Scientist: The target is an integral membrane protein from Actinomycetes, or possibly one domain of it. Its site is mostly helical, a hydrophobic stretch with arginines at either end.

The target sequence is MSGPRPVVLFAAATTSYVANVALGTSAATGLVRTHRFRWVHHAVYVSTSVLAGAAASSLLWSPSRAGLRLLPAAVPLAVVPYVSARSRRHPLLALSAAPFFVASLTAALKEQHGVP

The starting 93-residue minibinder is PPEIEKLEKLKEELMKLASETAKQMVILQLEIFAIIKEDDEEEDDEEDEEEEEEIDKKLYKLRYMLYKKAYKWITLVDLMDEIQAKIEELKNQ

Colleague: The binder meets that site with two helices. None of these designs has been made or tested, so structures and outcomes alike are computed. Each round tries replacements in the baseline, the best binder so far.

Scientist: Is F33A/E52W harmful or helpful?

Colleague: Very harmful, the predictions say. In the binder's first helix, Phe33 lies against target Val79, Tyr82, Val83 and Leu93, while alanine reaches only Leu93. In the second, Trp52 cannot make Glu52's salt bridges to target Arg88 and Arg89. Nearby hydrogen bonds also go, and either replacement could be responsible.

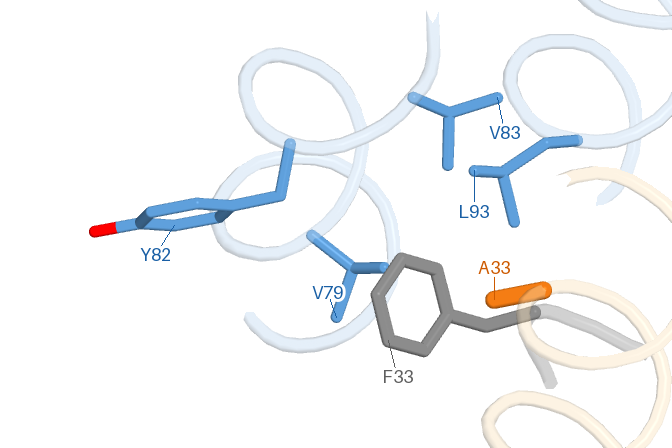
F33A is shown with target Val79, Tyr82, Val83 and Leu93, the old side chain in gray, the new in orange and the target's residues in blue. Throughout, dashed lines are the polar contacts of just the one model drawn; the text follows the consensus of the predictions, so the two can differ.

Scientist: How does E52P/L59T/R63A affect binding strength?

Colleague: Predicted strength drops sharply, with no reliable placement of the binder. Its Glu52 and Leu59 both engage target Arg89 in the baseline, while Arg63 only grazes target Leu92. Proline removes a charge and may distort the second helix.

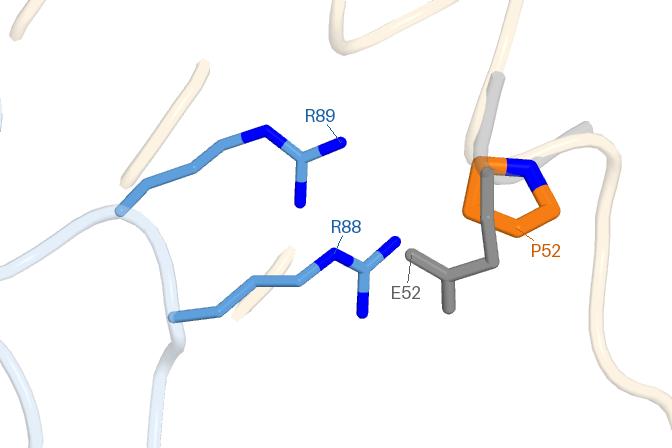
E52P is shown with target Arg88 and Arg89.

Scientist: What happens to affinity with Q29R/I36A/D81S/E82D?

Colleague: Predicted affinity falls steeply, and the docking is uncertain. Binder Gln29 normally hydrogen-bonds to target Pro72's backbone beside Val75 and Pro76, a setting that may not suit arginine. Binder Ile36 nestles among target Val83, Arg89, Leu92 and Leu93, and Asp81 pairs with target Arg65 and Arg69. Smaller side chains could weaken either patch.

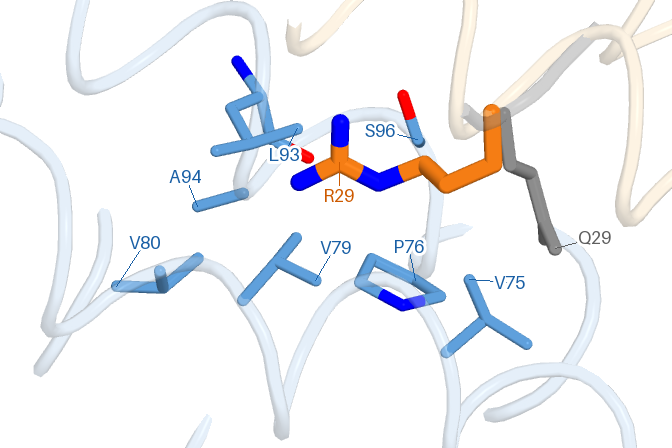
Q29R, laid onto the baseline's pose, is shown with target residues including Val75, Pro76 and Val79.

Scientist: Does E52D/D81Q improve binding?

Colleague: No, it's predicted to be roughly neutral, so the baseline stays. Binder Asp52 keeps the salt bridges to target Arg88 and Arg89. Binder Gln81 gives up its charge pairing but still touches target Arg65 and hydrogen-bonds to Arg69, suggesting that charge is dispensable here.

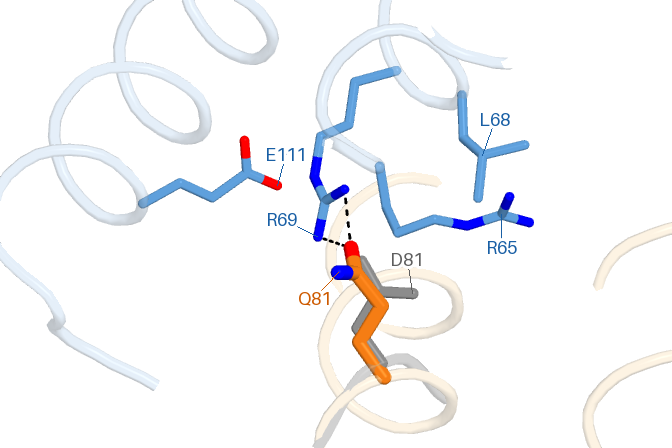
D81Q is shown with target Arg65, Leu68, Arg69 and Glu111.

Scientist: Does Q29N/L30D/Y67W/I74V help or harm?

Colleague: It harms badly in the modelling, leaving no credible complex. Binder Asn29 may be too short for the bond to target Pro72, and Asp30 brings charge near target Val75. Binder Trp67 lacks tyrosine's hydroxyl, the likely partner of target Leu95's backbone, and Val74 offers less to target Pro99 and Ala103. These effects can't be separated.

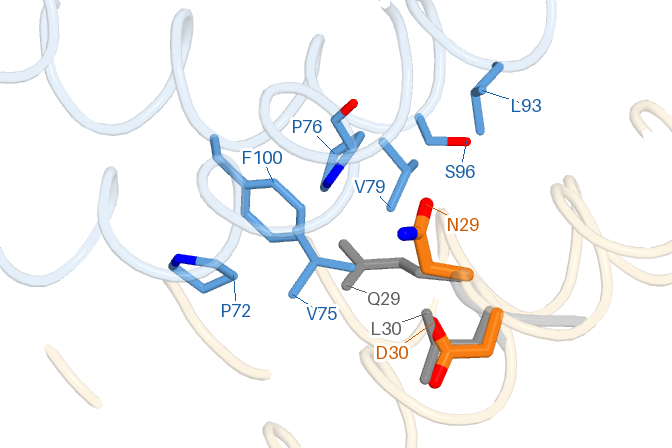
Q29N/L30D, laid onto the baseline's pose, is shown with target residues including Pro72, Val75 and Pro76.

Scientist: What is the impact of D56P/Y67M?

Colleague: Computed binding strength decreases greatly, and the binder finds no convincing position. Its Asp56 pairs with target Arg88 and Arg89, whereas proline is uncharged and tends to break helices. Met67 also cannot be expected to reproduce Tyr67's hydrogen bond to target Leu95.

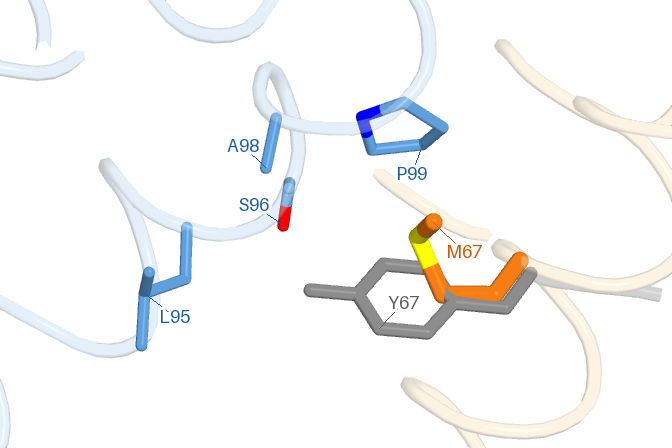
Y67M, laid onto the baseline's pose, is shown with target Leu95, Ser96, Ala98 and Pro99.

Scientist: Where does affinity go with I32S/F33Y/K37E/D56S?

Colleague: Far down, by prediction, with no dependable binding geometry. Binder Ser32 and Tyr33 bring hydroxyls toward the greasy patch around target Leu93. Glu37 cannot donate Lys37's hydrogen bond to target Tyr82's backbone, and Ser56 lacks the charge that attracts the target's arginines. Any of these might contribute.

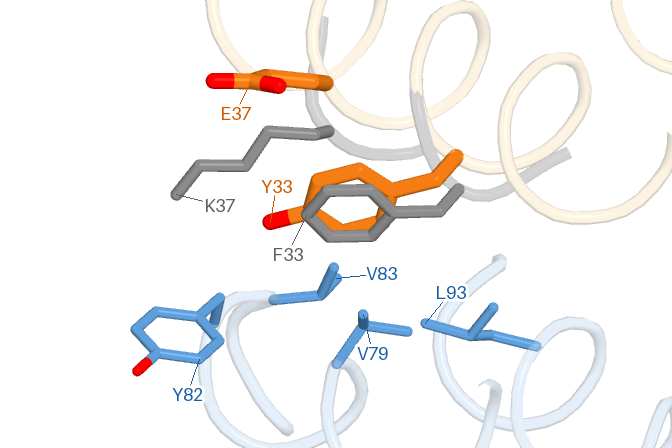
F33Y/K37E, laid onto the baseline's pose, is shown with target Val79, Tyr82, Val83 and Leu93.

Scientist: Is binding improved by K37Y/R63W?

Colleague: No, predicted binding is much worse. Binder Tyr37 leans on target Tyr82 but loses lysine's hydrogen bond, and Trp63 only skims target Leu92 and Ser96. Binder Phe33 also loses target Leu93, and Glu52 its salt bridge to target Arg89, so the bulky rings may disturb the fit.

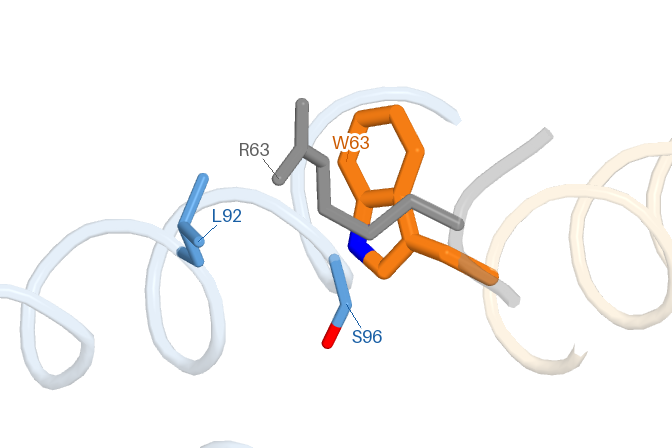
R63W is shown with target Leu92 and Ser96.

Scientist: Is L30M/I36T/K37R/D81S helpful or harmful?

Colleague: Very harmful, apparently: the prediction cannot settle on a complex. Binder Thr36 puts a polar group beside target Val83 and Leu93, Arg37 changes the donor to target Tyr82, and Ser81 drops the charge facing target Arg65 and Arg69. No single cause is clear.

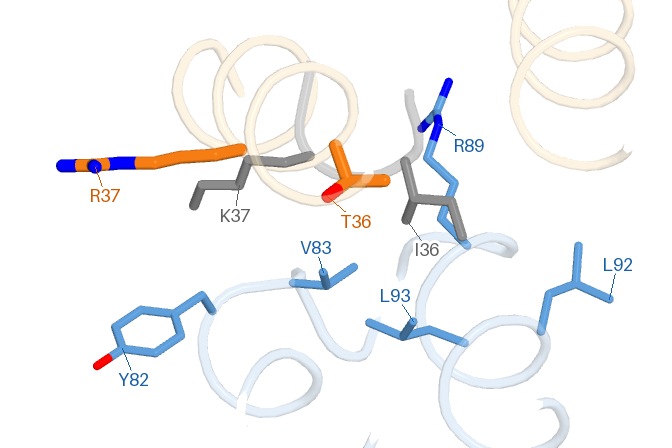
I36T/K37R is shown with target Tyr82, Val83, Arg89, Leu92 and Leu93.

Scientist: What does Q29V/F33W do to binding strength?

Colleague: Predicted strength decreases severely, with no trustworthy arrangement. Binder Val29 has no side-chain donor for target Pro72, and Trp33 may be too large for the space between target Val79, Tyr82, Val83 and Leu93.

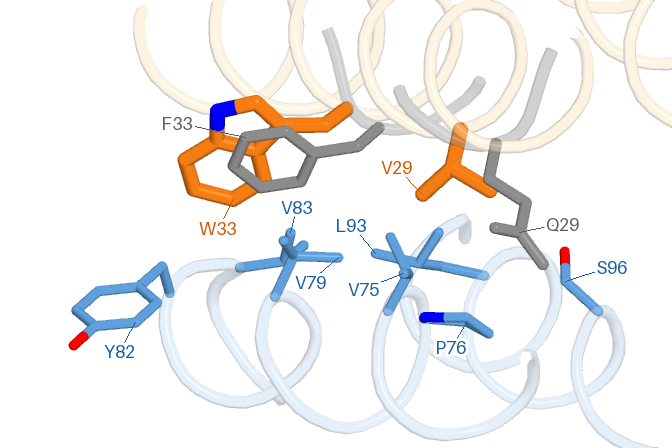
Q29V/F33W, laid onto the baseline's pose, is shown with target residues including Val75, Pro76, Val79 and Tyr82.

Scientist: What happens to affinity when L66N/W73Y is introduced?

Colleague: Predicted affinity rises, making this the new baseline. Binder Tyr73 keeps tryptophan's contact with target Pro72 and adds a hydrogen bond to Leu68's backbone. Binder Asn66 touches target Ser96 less than leucine does, so tyrosine seems the likelier source, though neither is tried alone.

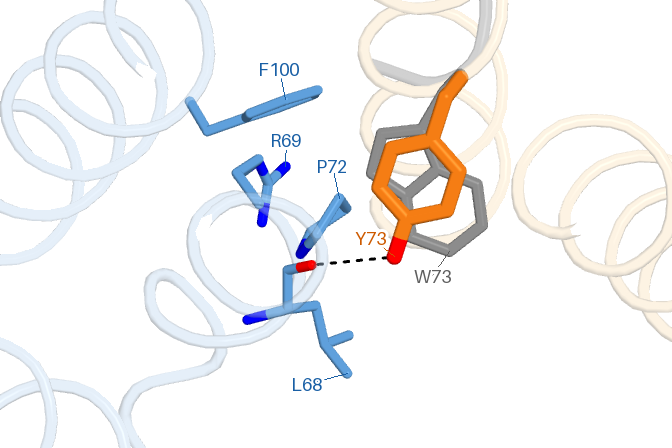
W73Y is shown with target Leu68, Arg69, Pro72 and Phe100.

Scientist: Does I36V/A70V improve binding?

Colleague: No, it's computed to be about even, and isn't kept. Binder Val36 still meets target Val83, Arg89 and Leu93, and Val70, like alanine, meets target Pro99 and Phe100. A few contacts shift elsewhere, but both positions seem to tolerate valine.

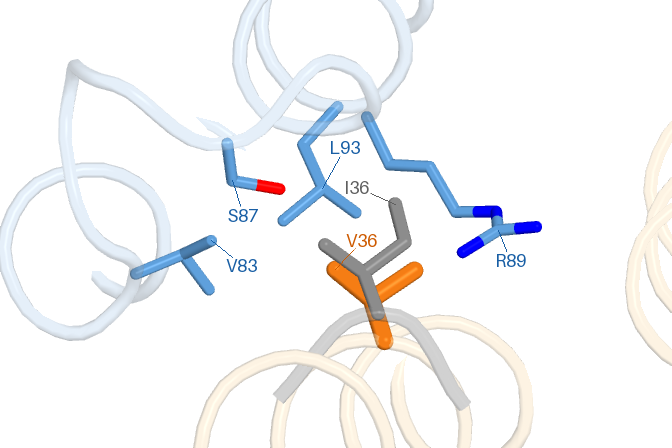
I36V is shown with target Val83, Ser87, Arg89 and Leu93.

Scientist: Is E52A/N66E/A70S/D81E harmful or helpful?

Colleague: Harmful, according to the prediction. Binder Ala52 loses the salt bridges to target Arg88 and Arg89, and Ser70 loses target Pro99. Binder Glu81 no longer forms a salt bridge with target Arg65 and sits near the like-charged Glu111. Binder Glu66's new hydrogen bond to target Ser96 apparently cannot compensate.

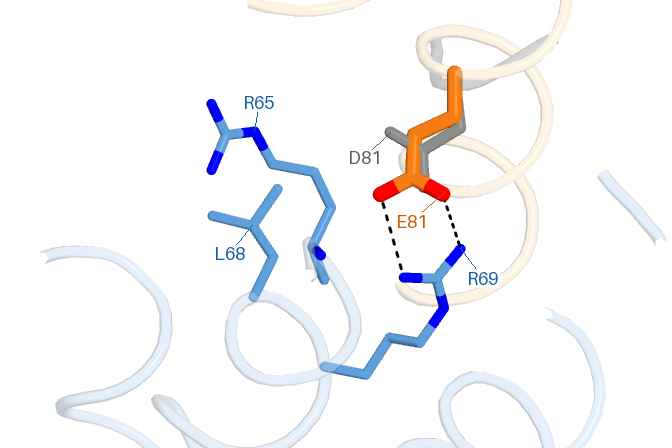
D81E is shown with target Arg65, Leu68 and Arg69.

Scientist: How does binding strength respond to E52K/R63Y/Y67F?

Colleague: It is predicted to decrease sharply. Binder Lys52 puts positive charge beside target Arg88, probably turning attraction into repulsion, and Phe67 only brushes target Pro99, where tyrosine rests firmly. Binder Tyr63 gains contact with target Ser96 and a hydrogen bond to Leu93's backbone, but other contacts slip.

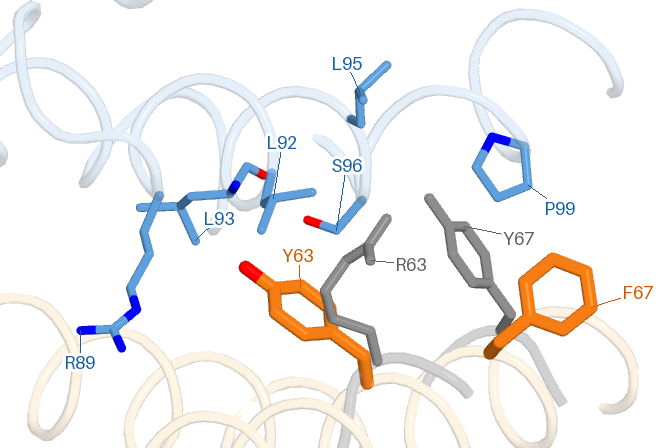
R63Y/Y67F is shown with target residues including Leu92, Leu93, Ser96 and Pro99.

Scientist: What becomes of affinity with A22F/M25I/I36V/E52N?

Colleague: Modelled affinity rises, and all four enter the baseline. Binder Phe22 reaches target Leu71 and Pro72, where alanine makes no lasting contact. Ile25 keeps target Phe100 but releases Pro72, and Val36 releases target Leu93, which binder Ile32 now covers. Asn52 trades salt bridges for a hydrogen bond to target Arg89, so an acid seems optional there. The added ring may help, but the credit can't be divided.

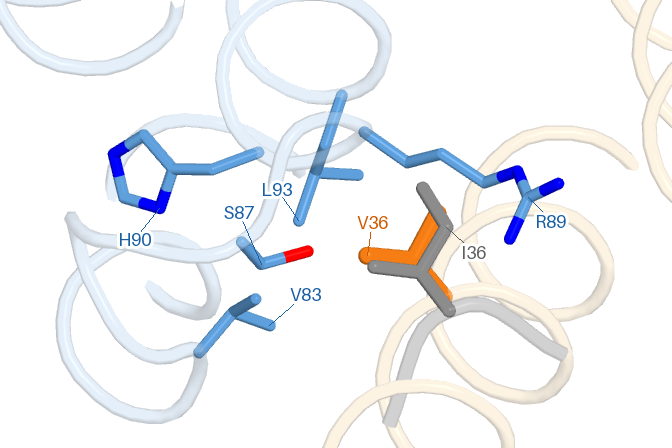
I36V is shown with target Val83, Ser87, Arg89, His90 and Leu93.

Scientist: Does F22Y/R63A/Y73F make binding better?

Colleague: No, it's roughly neutral in the prediction, and the baseline stands. Binder Tyr22 loses target Leu71, Ala63 withdraws from target Leu92 as binder Leu59 takes over, and Phe73 loses its hold on target Leu68. Both rings still meet target Pro72, so Tyr73's hydrogen bond may matter less than it first appears.

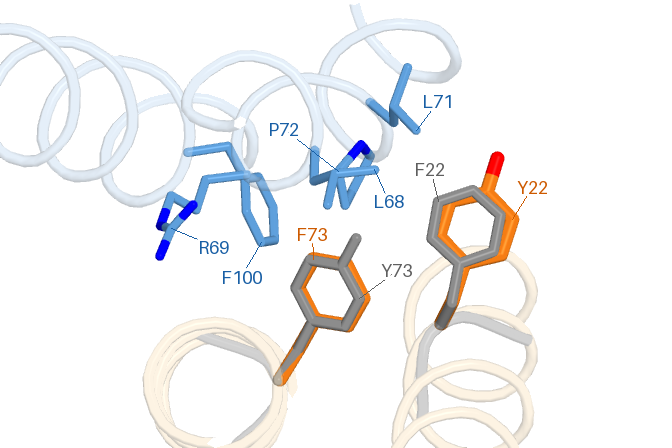
Y73F/F22Y is shown with target Leu68, Arg69, Leu71, Pro72 and Phe100.

Scientist: Is E53A/R63M/V77N harmful or helpful?

Colleague: Helpful, the modelling suggests, and it becomes the baseline. Binder Met63 extends arginine's contact with target Leu92 to Leu95 and Ser96, plausibly because a flexible, uncharged chain suits that surface. Binder Asn77 leaves target Leu68 but gains a backbone hydrogen bond with Arg69. Binder position 53 has no persistent target contact either way. No replacement is isolated.

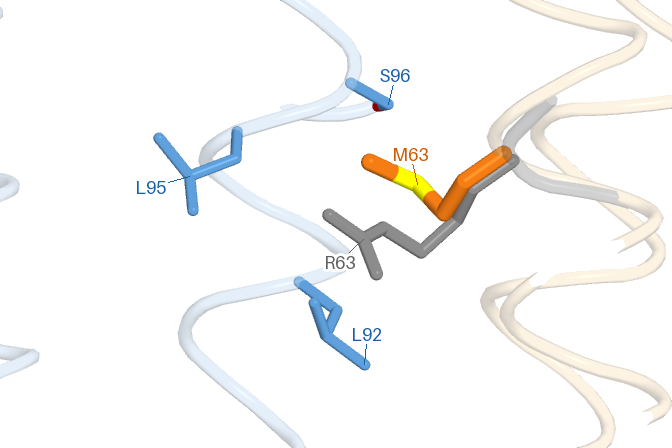
R63M is shown with target Leu92, Leu95 and Ser96.

Scientist: Which design is best overall?

Colleague: That one, carrying A22F/M25I/I36V/E52N/E53A/R63M/L66N/W73Y/V77N. It is predicted to bind far better than the start, with a confidently modelled interface.

Its sequence is PPEIEKLEKLKEELMKLASETFKQIVILQLEIFAIVKEDDEEEDDEEDEEENAEIDKKLYKLMYMNYKKAYKYITLNDLMDEIQAKIEELKNQ

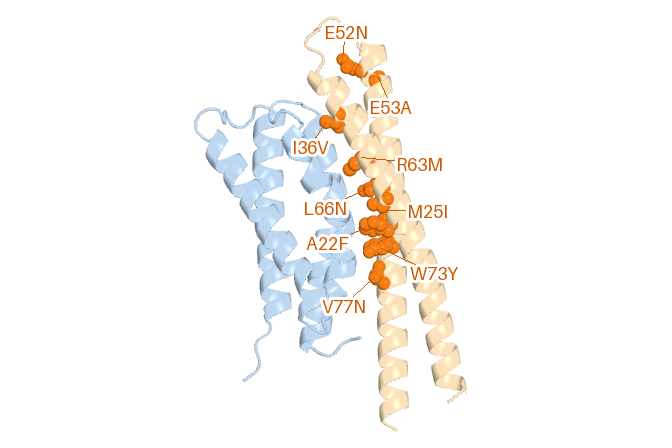
The whole final complex is shown with the target pale blue, the binder pale orange and side chains that differ from the start as orange spheres.

Scientist: What does this target want from a binder?

Colleague: The predictions favor hydrophobic coverage edged with polar contacts, though combined replacements make each preference an inference. On the binder's first helix, they favor Gln29 for target Pro72's backbone, Phe33 in the patch around target Val79, isoleucine or valine at 36, and Lys37 for target Tyr82's backbone. Rings at binder positions 22 and 73 suit target Pro72.

On the second helix, they favor Met63 along target Leu92 and Leu95, with Tyr67 and a small nonpolar residue at 70 against target Pro99. Facing the target's arginines, they favor Asp56, an acid or asparagine at 52, and aspartate or glutamine at 81.

They argue against helical prolines, positive charge or bulk at binder position 52, large rings at 63, polar groups in the hydrophobic patches, and replacing binder Gln29, Phe33, Lys37, Asp56 or Tyr67.